Mutating a nanobody against the CapF C-terminal domain

Our target is the capsular polysaccharide assembling protein CapF C-terminal domain-containing protein from a Deltaproteobacteria bacterium.

Here is the target sequence: MRGVSVRPVQTFTDPRGVLEKLHPEPVLGEVYLVRVAPGASRGHHLHRRMGEWFTAISGRGVLGLFAPETGELEHLPLHGARVYVPPGVAHALFAEVGDAPWVVLACAEGGHDPEDVERVVVPGPGGEGW

And here is the starting nanobody, numbered sequentially along the chain: QVQLVESGGGLVQAGGSLRLSCAVSGRTSSTRFVGWFRQAPGKEREFVATIYVSEDVTLYADSVKGRFTISRDTAKNMVFLQMNSLKIEDTALYYCAVILSRRLSPLRREDGYDYWGQGTQVTVSS

This is the structural model for those sequences.
């Protein structure tokens, strides 16, 4: 999908443990966690001016991406990856059904601006029909 | 193995309304989107609207926003296109099309759709 970037999470392992670099760039805006209840979704919006990075902390789920202007739809697991979502791409977090919430780190390119948010429903990852 | 049957086409005066139906059979458990496209004489087939059948997510061409409404009846495996405030420019052969399960689906492009109906004619007169 145009403007979306997928990068590996860099990890460093030695006998003392593991270091994971979830956001190696300078922090430009808000940093927050999203905890999505099993089987639920959150987000379902786009930003007109701001991009965001997403990476998984714990649990299982997919990042849904929907470009209204082109009609493109994609669902990405965040396992071992961090994903940049540019302005104009709608996104939502879909937690897998199970016992644990899906926890995702978000790093925004700016502060929260409610006027920069447009609600756009992102279709889920299921192959269920009617 | 998927069958699409359009109905509801006909002749209507400008400013009038018409409702198209698309009955979907075969592999309905795998159907994710049902969309409408149209082709006017001498033109390429163009996107009109699409609906995600499980969650009521809709997308419209700019030329029909506010005039057309796509909807579904999950019990009957049917999709409808309510066309209001019809213009002469809406005259076309209207096709129903489906997307089965896909990871990346170009919803506004005909090459994103797997199966197609034969079409129903809509003619808008002055």
């Amino acid at each position: 999908m145009r403007g979306v970037s997928v990068r590996p999470v860099q990890t460093f392992t030695d006998p003392r443990g593991v270091l994971e670099k979830l956001h190696p760039e300078p922090v430009l805006g808000e940093v927050y966690l999203v905890r999505v209840a099993p089987g639920a979704s959150r987000g379902h919006h786009l930003h007109r001016r701001m991009g965001e990075w997403f990476t998984a902390i714990s649990g299982r789920g997919v990042l849904g991406l929907f470009a209204p202007e082109t009609g493109e739809l994609e669902h990405l697991p965040l396992h071992g990856a961090r994903v940049y979502v540019p302005p104009g791409v709608a996104h939502a977090l879909f937690a897998e059904v199970g016992d644990a919430p899906w926890v995702v780190l978000a790093c925004a390119e700016g502060g929260h601006d409610p006027e920069d948010v447009e609600r756009v429903v992102v279709p889920g990852p299921g192959g269920e029909g009617w | 193995q998927v069958q699409l049957v359009e109905s509801g086409g006909g002749l209507v005066q400008a400013g009038g309304s018409l409702r198209l139906s698309c009955a979907v059979s075969g592999r309905t458990s795998s159907t994710r989107f049902v969309g409408w496209f149209r082709q006017a004489p001498g033109k390429e087939r163009e996107f009109v609207a699409t609906i995600y059948v499980s969650e009521d997510v809709t997308l419209y061409a700019d030329s029909v926003k506010g005039r057309f409404t796509i909807s579904r009846d999950t019990a009957k495996n049917m999709v409808f296109l309510q066309m209001n405030s019809l213009k002469i420019e809406d005259t076309a052969l209207y096709y129903c099309a489906v997307i089965l399960s896909r990871r990346l689906s170009p919803l506004r492009r005909e090459d994103g759709y797997d199966y197609w109906g034969q079409g129903t004619q809509v003619t808008v007169s002055s």

Every structure and every change in binding comes from computer prediction, not from measurement.

R32W is expected to weaken binding. It trades a flexible, positive side chain in the binder's CDR1 for a bulky aromatic one. The model cannot place either version on the target with confidence, so no contacts explain the drop. The starting design remains our template, the best sequence so far, on which each mutant is built.

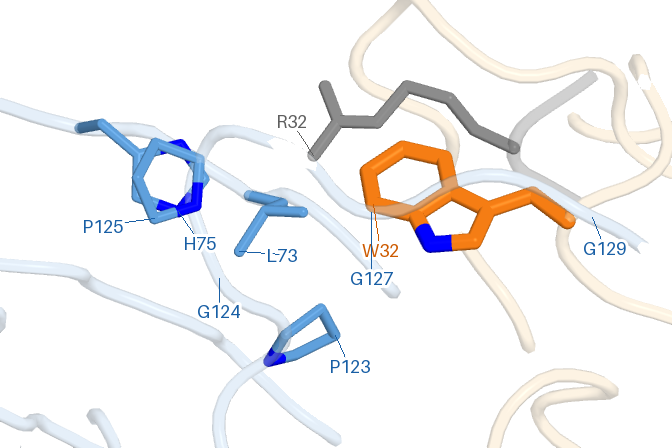
R32W is shown near Leu73, His75 and Pro125, with the old side chain in gray, the new one in orange and the target's residues in blue. These views use one predicted model apiece and draw its polar contacts as dashes; only those that persist from model to model count as bonds in the text.

A note on T28I/V53W/E55Y: predicted binding goes down. These mutations add hydrophobic bulk to CDR1 and CDR2, but the binding mode stays uncertain, and we can't say which one hurts. We keep the template.

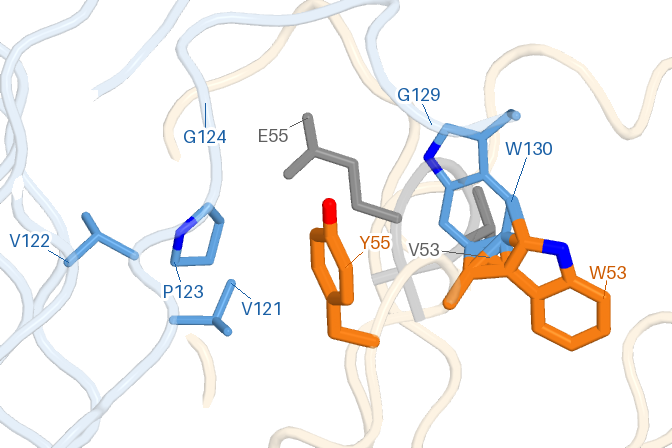
V53W and E55Y are shown with the target's Val121 to Gly124, Gly129 and Trp130.

I'd call V57S a predicted loser for binding the target. A branched, nonpolar side chain in CDR2 becomes small and polar. Losing hydrophobic surface may matter, though without a reliable complex that is only a guess.

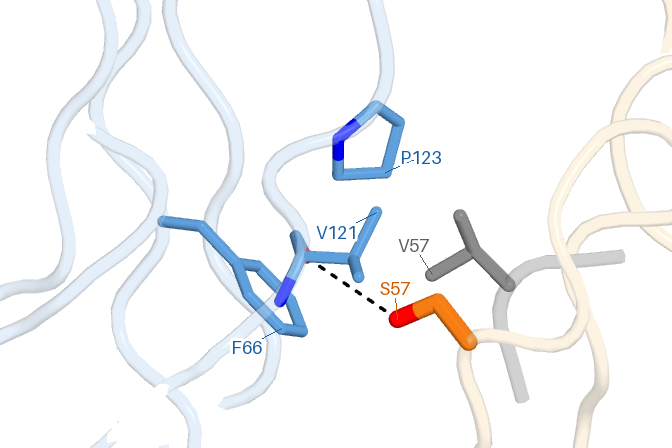
V57S is shown with the target's Phe66, Val121 and Pro123.

When you put F33I into the binder, predicted affinity for the target falls. This CDR1 position stays hydrophobic but gives up its flat ring. Again there are no trustworthy contacts to compare, and the template stands.

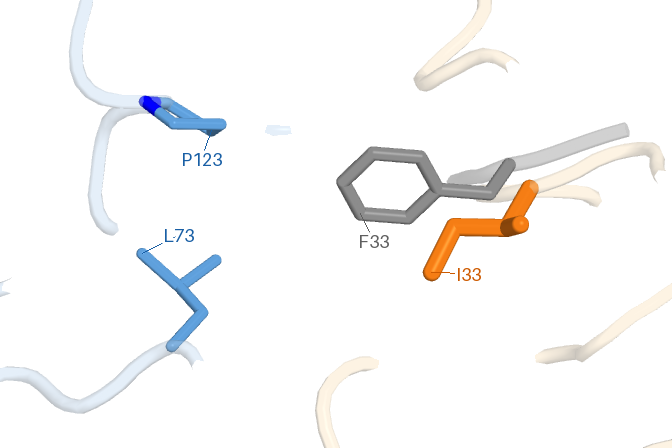
F33I is shown with the target's Leu73 and Pro123.

The T31V substitution greatly enhances computed affinity for the target. Valine is nearly the same shape as threonine, with a methyl in place of the hydroxyl, yet now the model settles on a definite complex. Val31, in CDR1, only grazes the target's Trp130, which hardly explains so large a change. Perhaps the methyl makes a more welcoming nonpolar site for that tryptophan, or helps set the shape of the loop. This mutant becomes the template.

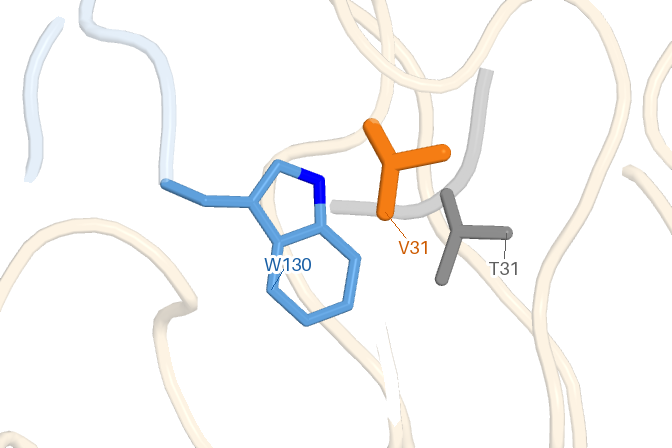
T31V is shown with the target's Trp130.

S54D is expected to weaken binding sharply. In the template, Ser54 of CDR2 hydrogen-bonds to the backbone of the target's Gly129. With aspartate, the model no longer finds a convincing fit. A carboxylate cannot donate a hydrogen bond as a hydroxyl can, and its charge may be unwelcome near the target's Glu128. Serine stays.

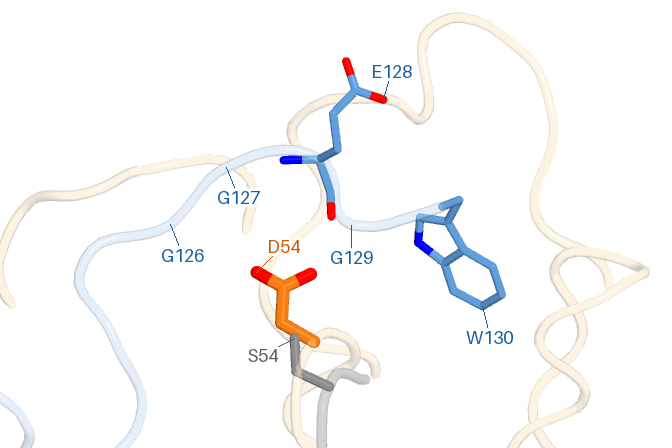
S54D is shown with the target's Gly126 to Trp130.

Note on S29P/V53N/R102V: modelled binding goes far down. In the template, Ser29 brushes the target's Gly127, Val53 rests against Trp130, and Arg102 of CDR3 lightly meets His75 and Pro125. The mutant has no well-defined placement. A polar asparagine could be a poor neighbour for the tryptophan, and proline could distort CDR1, but we can't separate the three effects. None is kept.

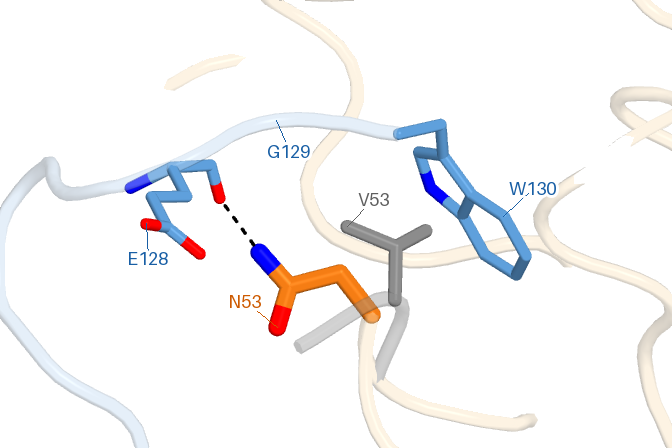
V53N is shown with the target's Glu128, Gly129 and Trp130.

I'd call L104F a predicted winner for binding the target. Leu104, in CDR3, lies against the target's Glu74, while phenylalanine reaches both Glu72 and Glu74. Remember that glutamate has nonpolar carbons beneath its charged tip, and the broader ring probably covers more of them along this strand. Elsewhere, the binder's Tyr52 gains a hydrogen bond to Glu128, and its Arg108 loses one to the backbone of Thr70. We carry Phe104 forward alongside Val31.

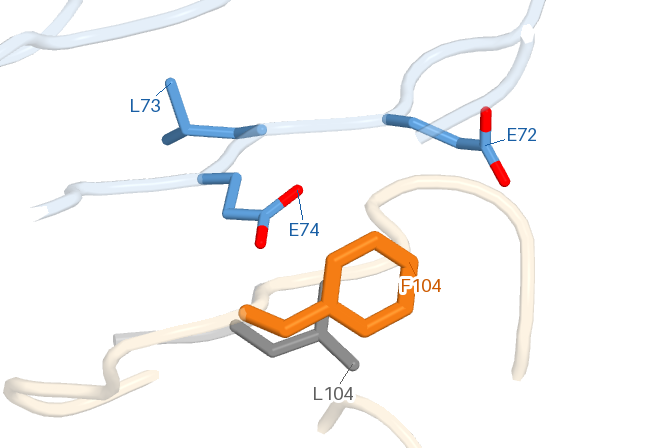
L104F is shown with the target's Glu72, Leu73 and Glu74.

When you put V53G/F104L/L107M into the binder, predicted affinity falls steeply. These mutations remove the valine that contacts the target's Trp130, undo the phenylalanine we just gained, and replace Leu107. That CDR3 leucine nestles against the target's Phe66, Gly71 and Leu73 and pairs its backbone with Gly71. The complex now becomes uncertain. An earlier template docked with Leu104, so I suspect the reversal is not the whole story, but I can't assign the rest. The template is unchanged.

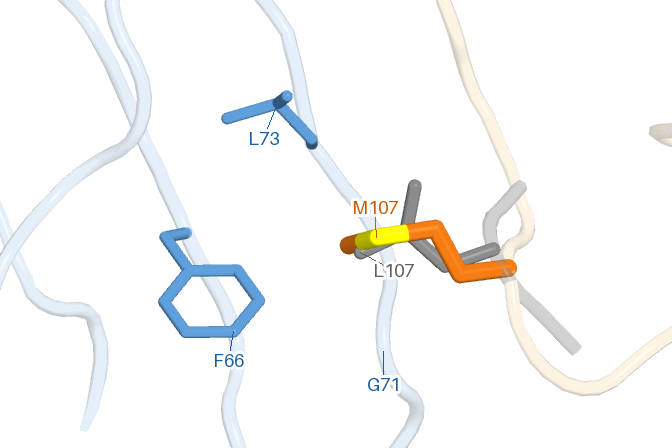
L107M is shown with the target's Phe66, Gly71 and Leu73.

The S54G substitution reduces computed affinity for the target. Without a side chain, the binder's residue 54 loses its hydrogen bond to the target's Gly129 and makes no lasting contact. The binder's Arg32 picks up a hydrogen bond to His75, apparently not enough to compensate. The penalty is milder than with aspartate, which suggests that a charge here does more harm than a gap. We stay with serine.

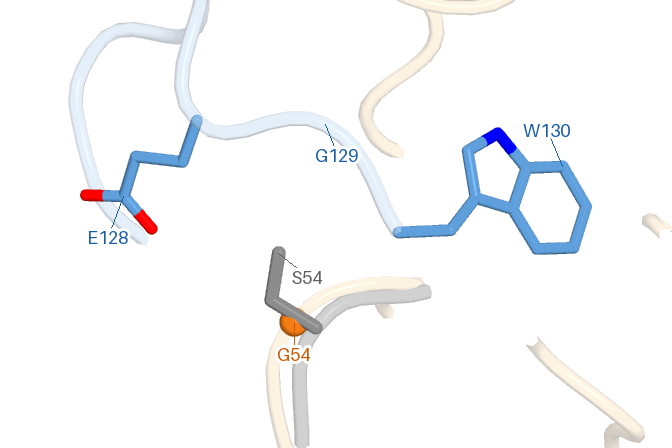
S54G is shown with the target's Glu128, Gly129 and Trp130.

S54L/E55Q/S105Y is expected to improve binding. Leu54 gives up the serine's hydrogen bond and leans on the target's Trp130 instead, so a nonpolar contact may be another way to use this position. Where Glu55 just reached the target's Val121, neutral Gln55 skims the stretch from Val121 to Gly124. In CDR3, Tyr105 keeps the backbone hydrogen bond and the packing that serine had with the target's Leu73.

The rest of the interface adjusts too. The binder's Arg108 gains a hydrogen bond to the backbone of Pro68. Its Thr28 loses a backbone hydrogen bond to Trp130, and its Arg32 lets go of Gly124 and Gly126. This comparison alone can't apportion the credit, and all three mutations enter the template.

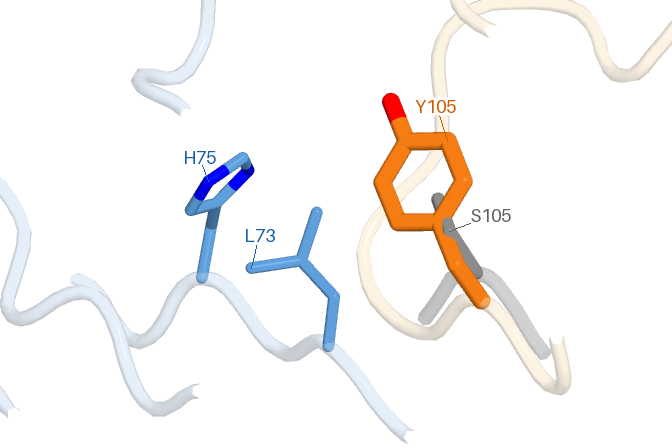
S105Y is shown with the target's Leu73 and His75.

Note on Y105S: predicted binding goes down a long way. Serine still pairs its backbone with the target's Leu73, but this time it doesn't pack against that residue. The binder's Leu59 also loses contact with Pro68, while its Arg32 regains Gly126. Because only one of the three preceding mutations is reversed, we learn that tyrosine matters greatly when Leu54 and Gln55 are present. I infer that the ring helps seat CDR3 on the strand. Tyrosine stays.

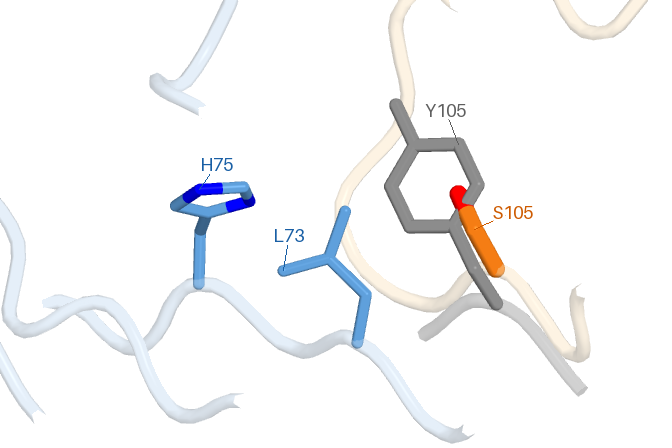
Y105S is shown with the target's Leu73 and His75.

I'd call S29R/Y105E/R108G a heavy loser for predicted binding. In this template, Ser29 hydrogen-bonds to the target's Glu128 and pairs its backbone with Gly129. Tyr105 holds Leu73, and Arg108 bonds to the Pro68 backbone while lying against Gly71. After the mutations, the model can't dock the binder reliably. Swapping a positive charge out and a negative one in may suit this glutamate-rich surface poorly, though no single mutation can be blamed. We discard the set.

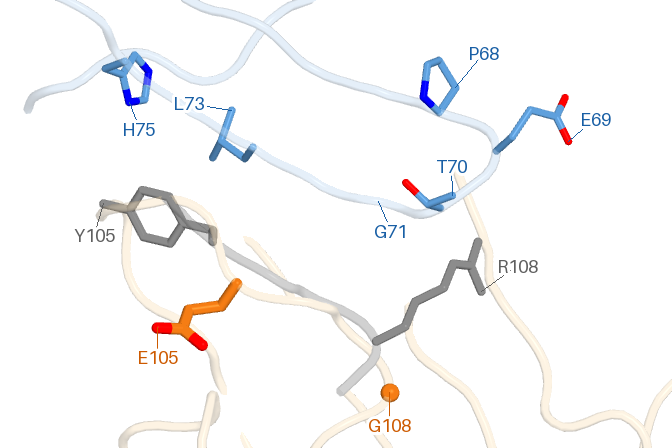
Y105E and R108G are shown with the target's Pro68 to Gly71, Leu73 and His75.

When you put R32Y/F33D/V57I into the binder, modelled affinity drops sharply. The template's Arg32 hydrogen-bonds to the backbone of the target's Pro125 and Gly127. Phe33 sits against Leu73 and Pro123, and Val57 against Phe66, Val121 and Pro123. The mutant's placement is uncertain. Aspartate in that hydrophobic patch looks costly, and tyrosine is unlikely to reproduce the arginine's bonds, but neither effect is tested alone. The template holds.

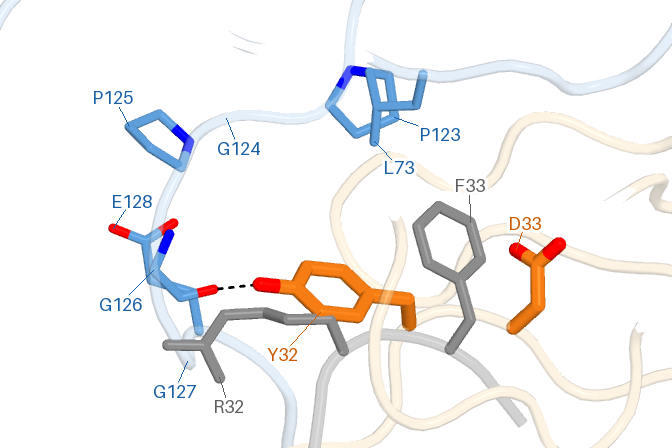
R32Y and F33D are shown with the target's Leu73 and Pro123 to Glu128.

The Y105G substitution strongly reduces predicted affinity for the target. Tyr105 offers the target's Leu73 both backbone pairing and packing. Glycine could in principle keep the pairing, yet no dependable complex emerges. As with serine, losing the ring is probably costly, and glycine may also loosen CDR3. We keep tyrosine.

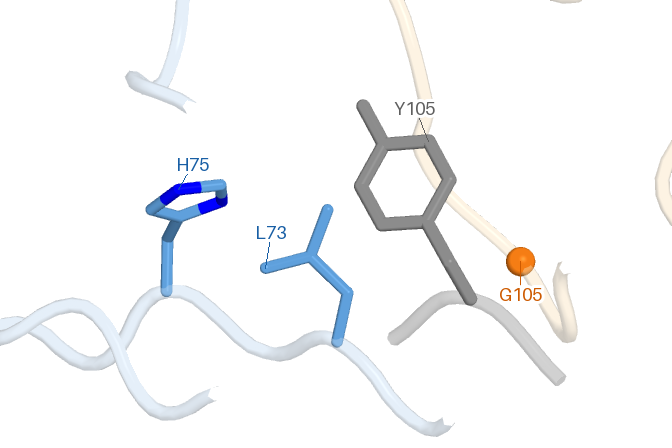
Y105G is shown with the target's Leu73 and His75.

Our best design therefore carries T31V/S54L/E55Q/L104F/S105Y. Its predicted binding is far better than that of the start, and its interface is modelled with confidence.

Here is its sequence: QVQLVESGGGLVQAGGSLRLSCAVSGRTSSVRFVGWFRQAPGKEREFVATIYVLQDVTLYADSVKGRFTISRDTAKNMVFLQMNSLKIEDTALYYCAVILSRRFYPLRREDGYDYWGQGTQVTVSS

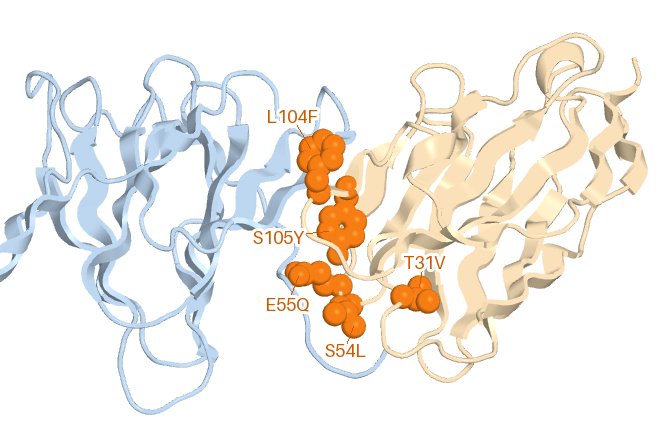
The whole final complex shows the target in pale blue, the binder in pale orange and the side chains that differ from the start as orange spheres.

So what does this target want? The predictions favor a largely nonpolar pocket for Trp130, the last residue of the target sequence. The binder builds it from Val31, Val34, Val53 and Leu54, with framework residues Val24, Thr74, Asn77 and Val79. Valine at 31 has the clearest support. Nearby, the binder's Ser29, Arg32 and Tyr52 supply hydrogen bonds to the target's tail, mostly to its backbone.

They also favor a CDR3 that runs along the target's strand, with the backbones of Arg103, Tyr105 and Leu107 pairing with His75, Leu73 and Gly71, and Arg108 reaching Pro68. Aromatic side chains do best among those tried at 104 and 105. Between these two regions, the binder's hydrophobic Phe33, Val57 and Leu59 cover a patch including the target's Phe66, Leu73, Val121 and Pro123.

Finally, the predictions argue against aspartate or glycine at binder position 54, and against shrinking Tyr105. More tentatively, since the evidence comes from combined mutations or uncertain complexes, they discourage replacing Arg32, Phe33 or Val53, making Val57 polar, or adding negative charge to the binder's contact surface.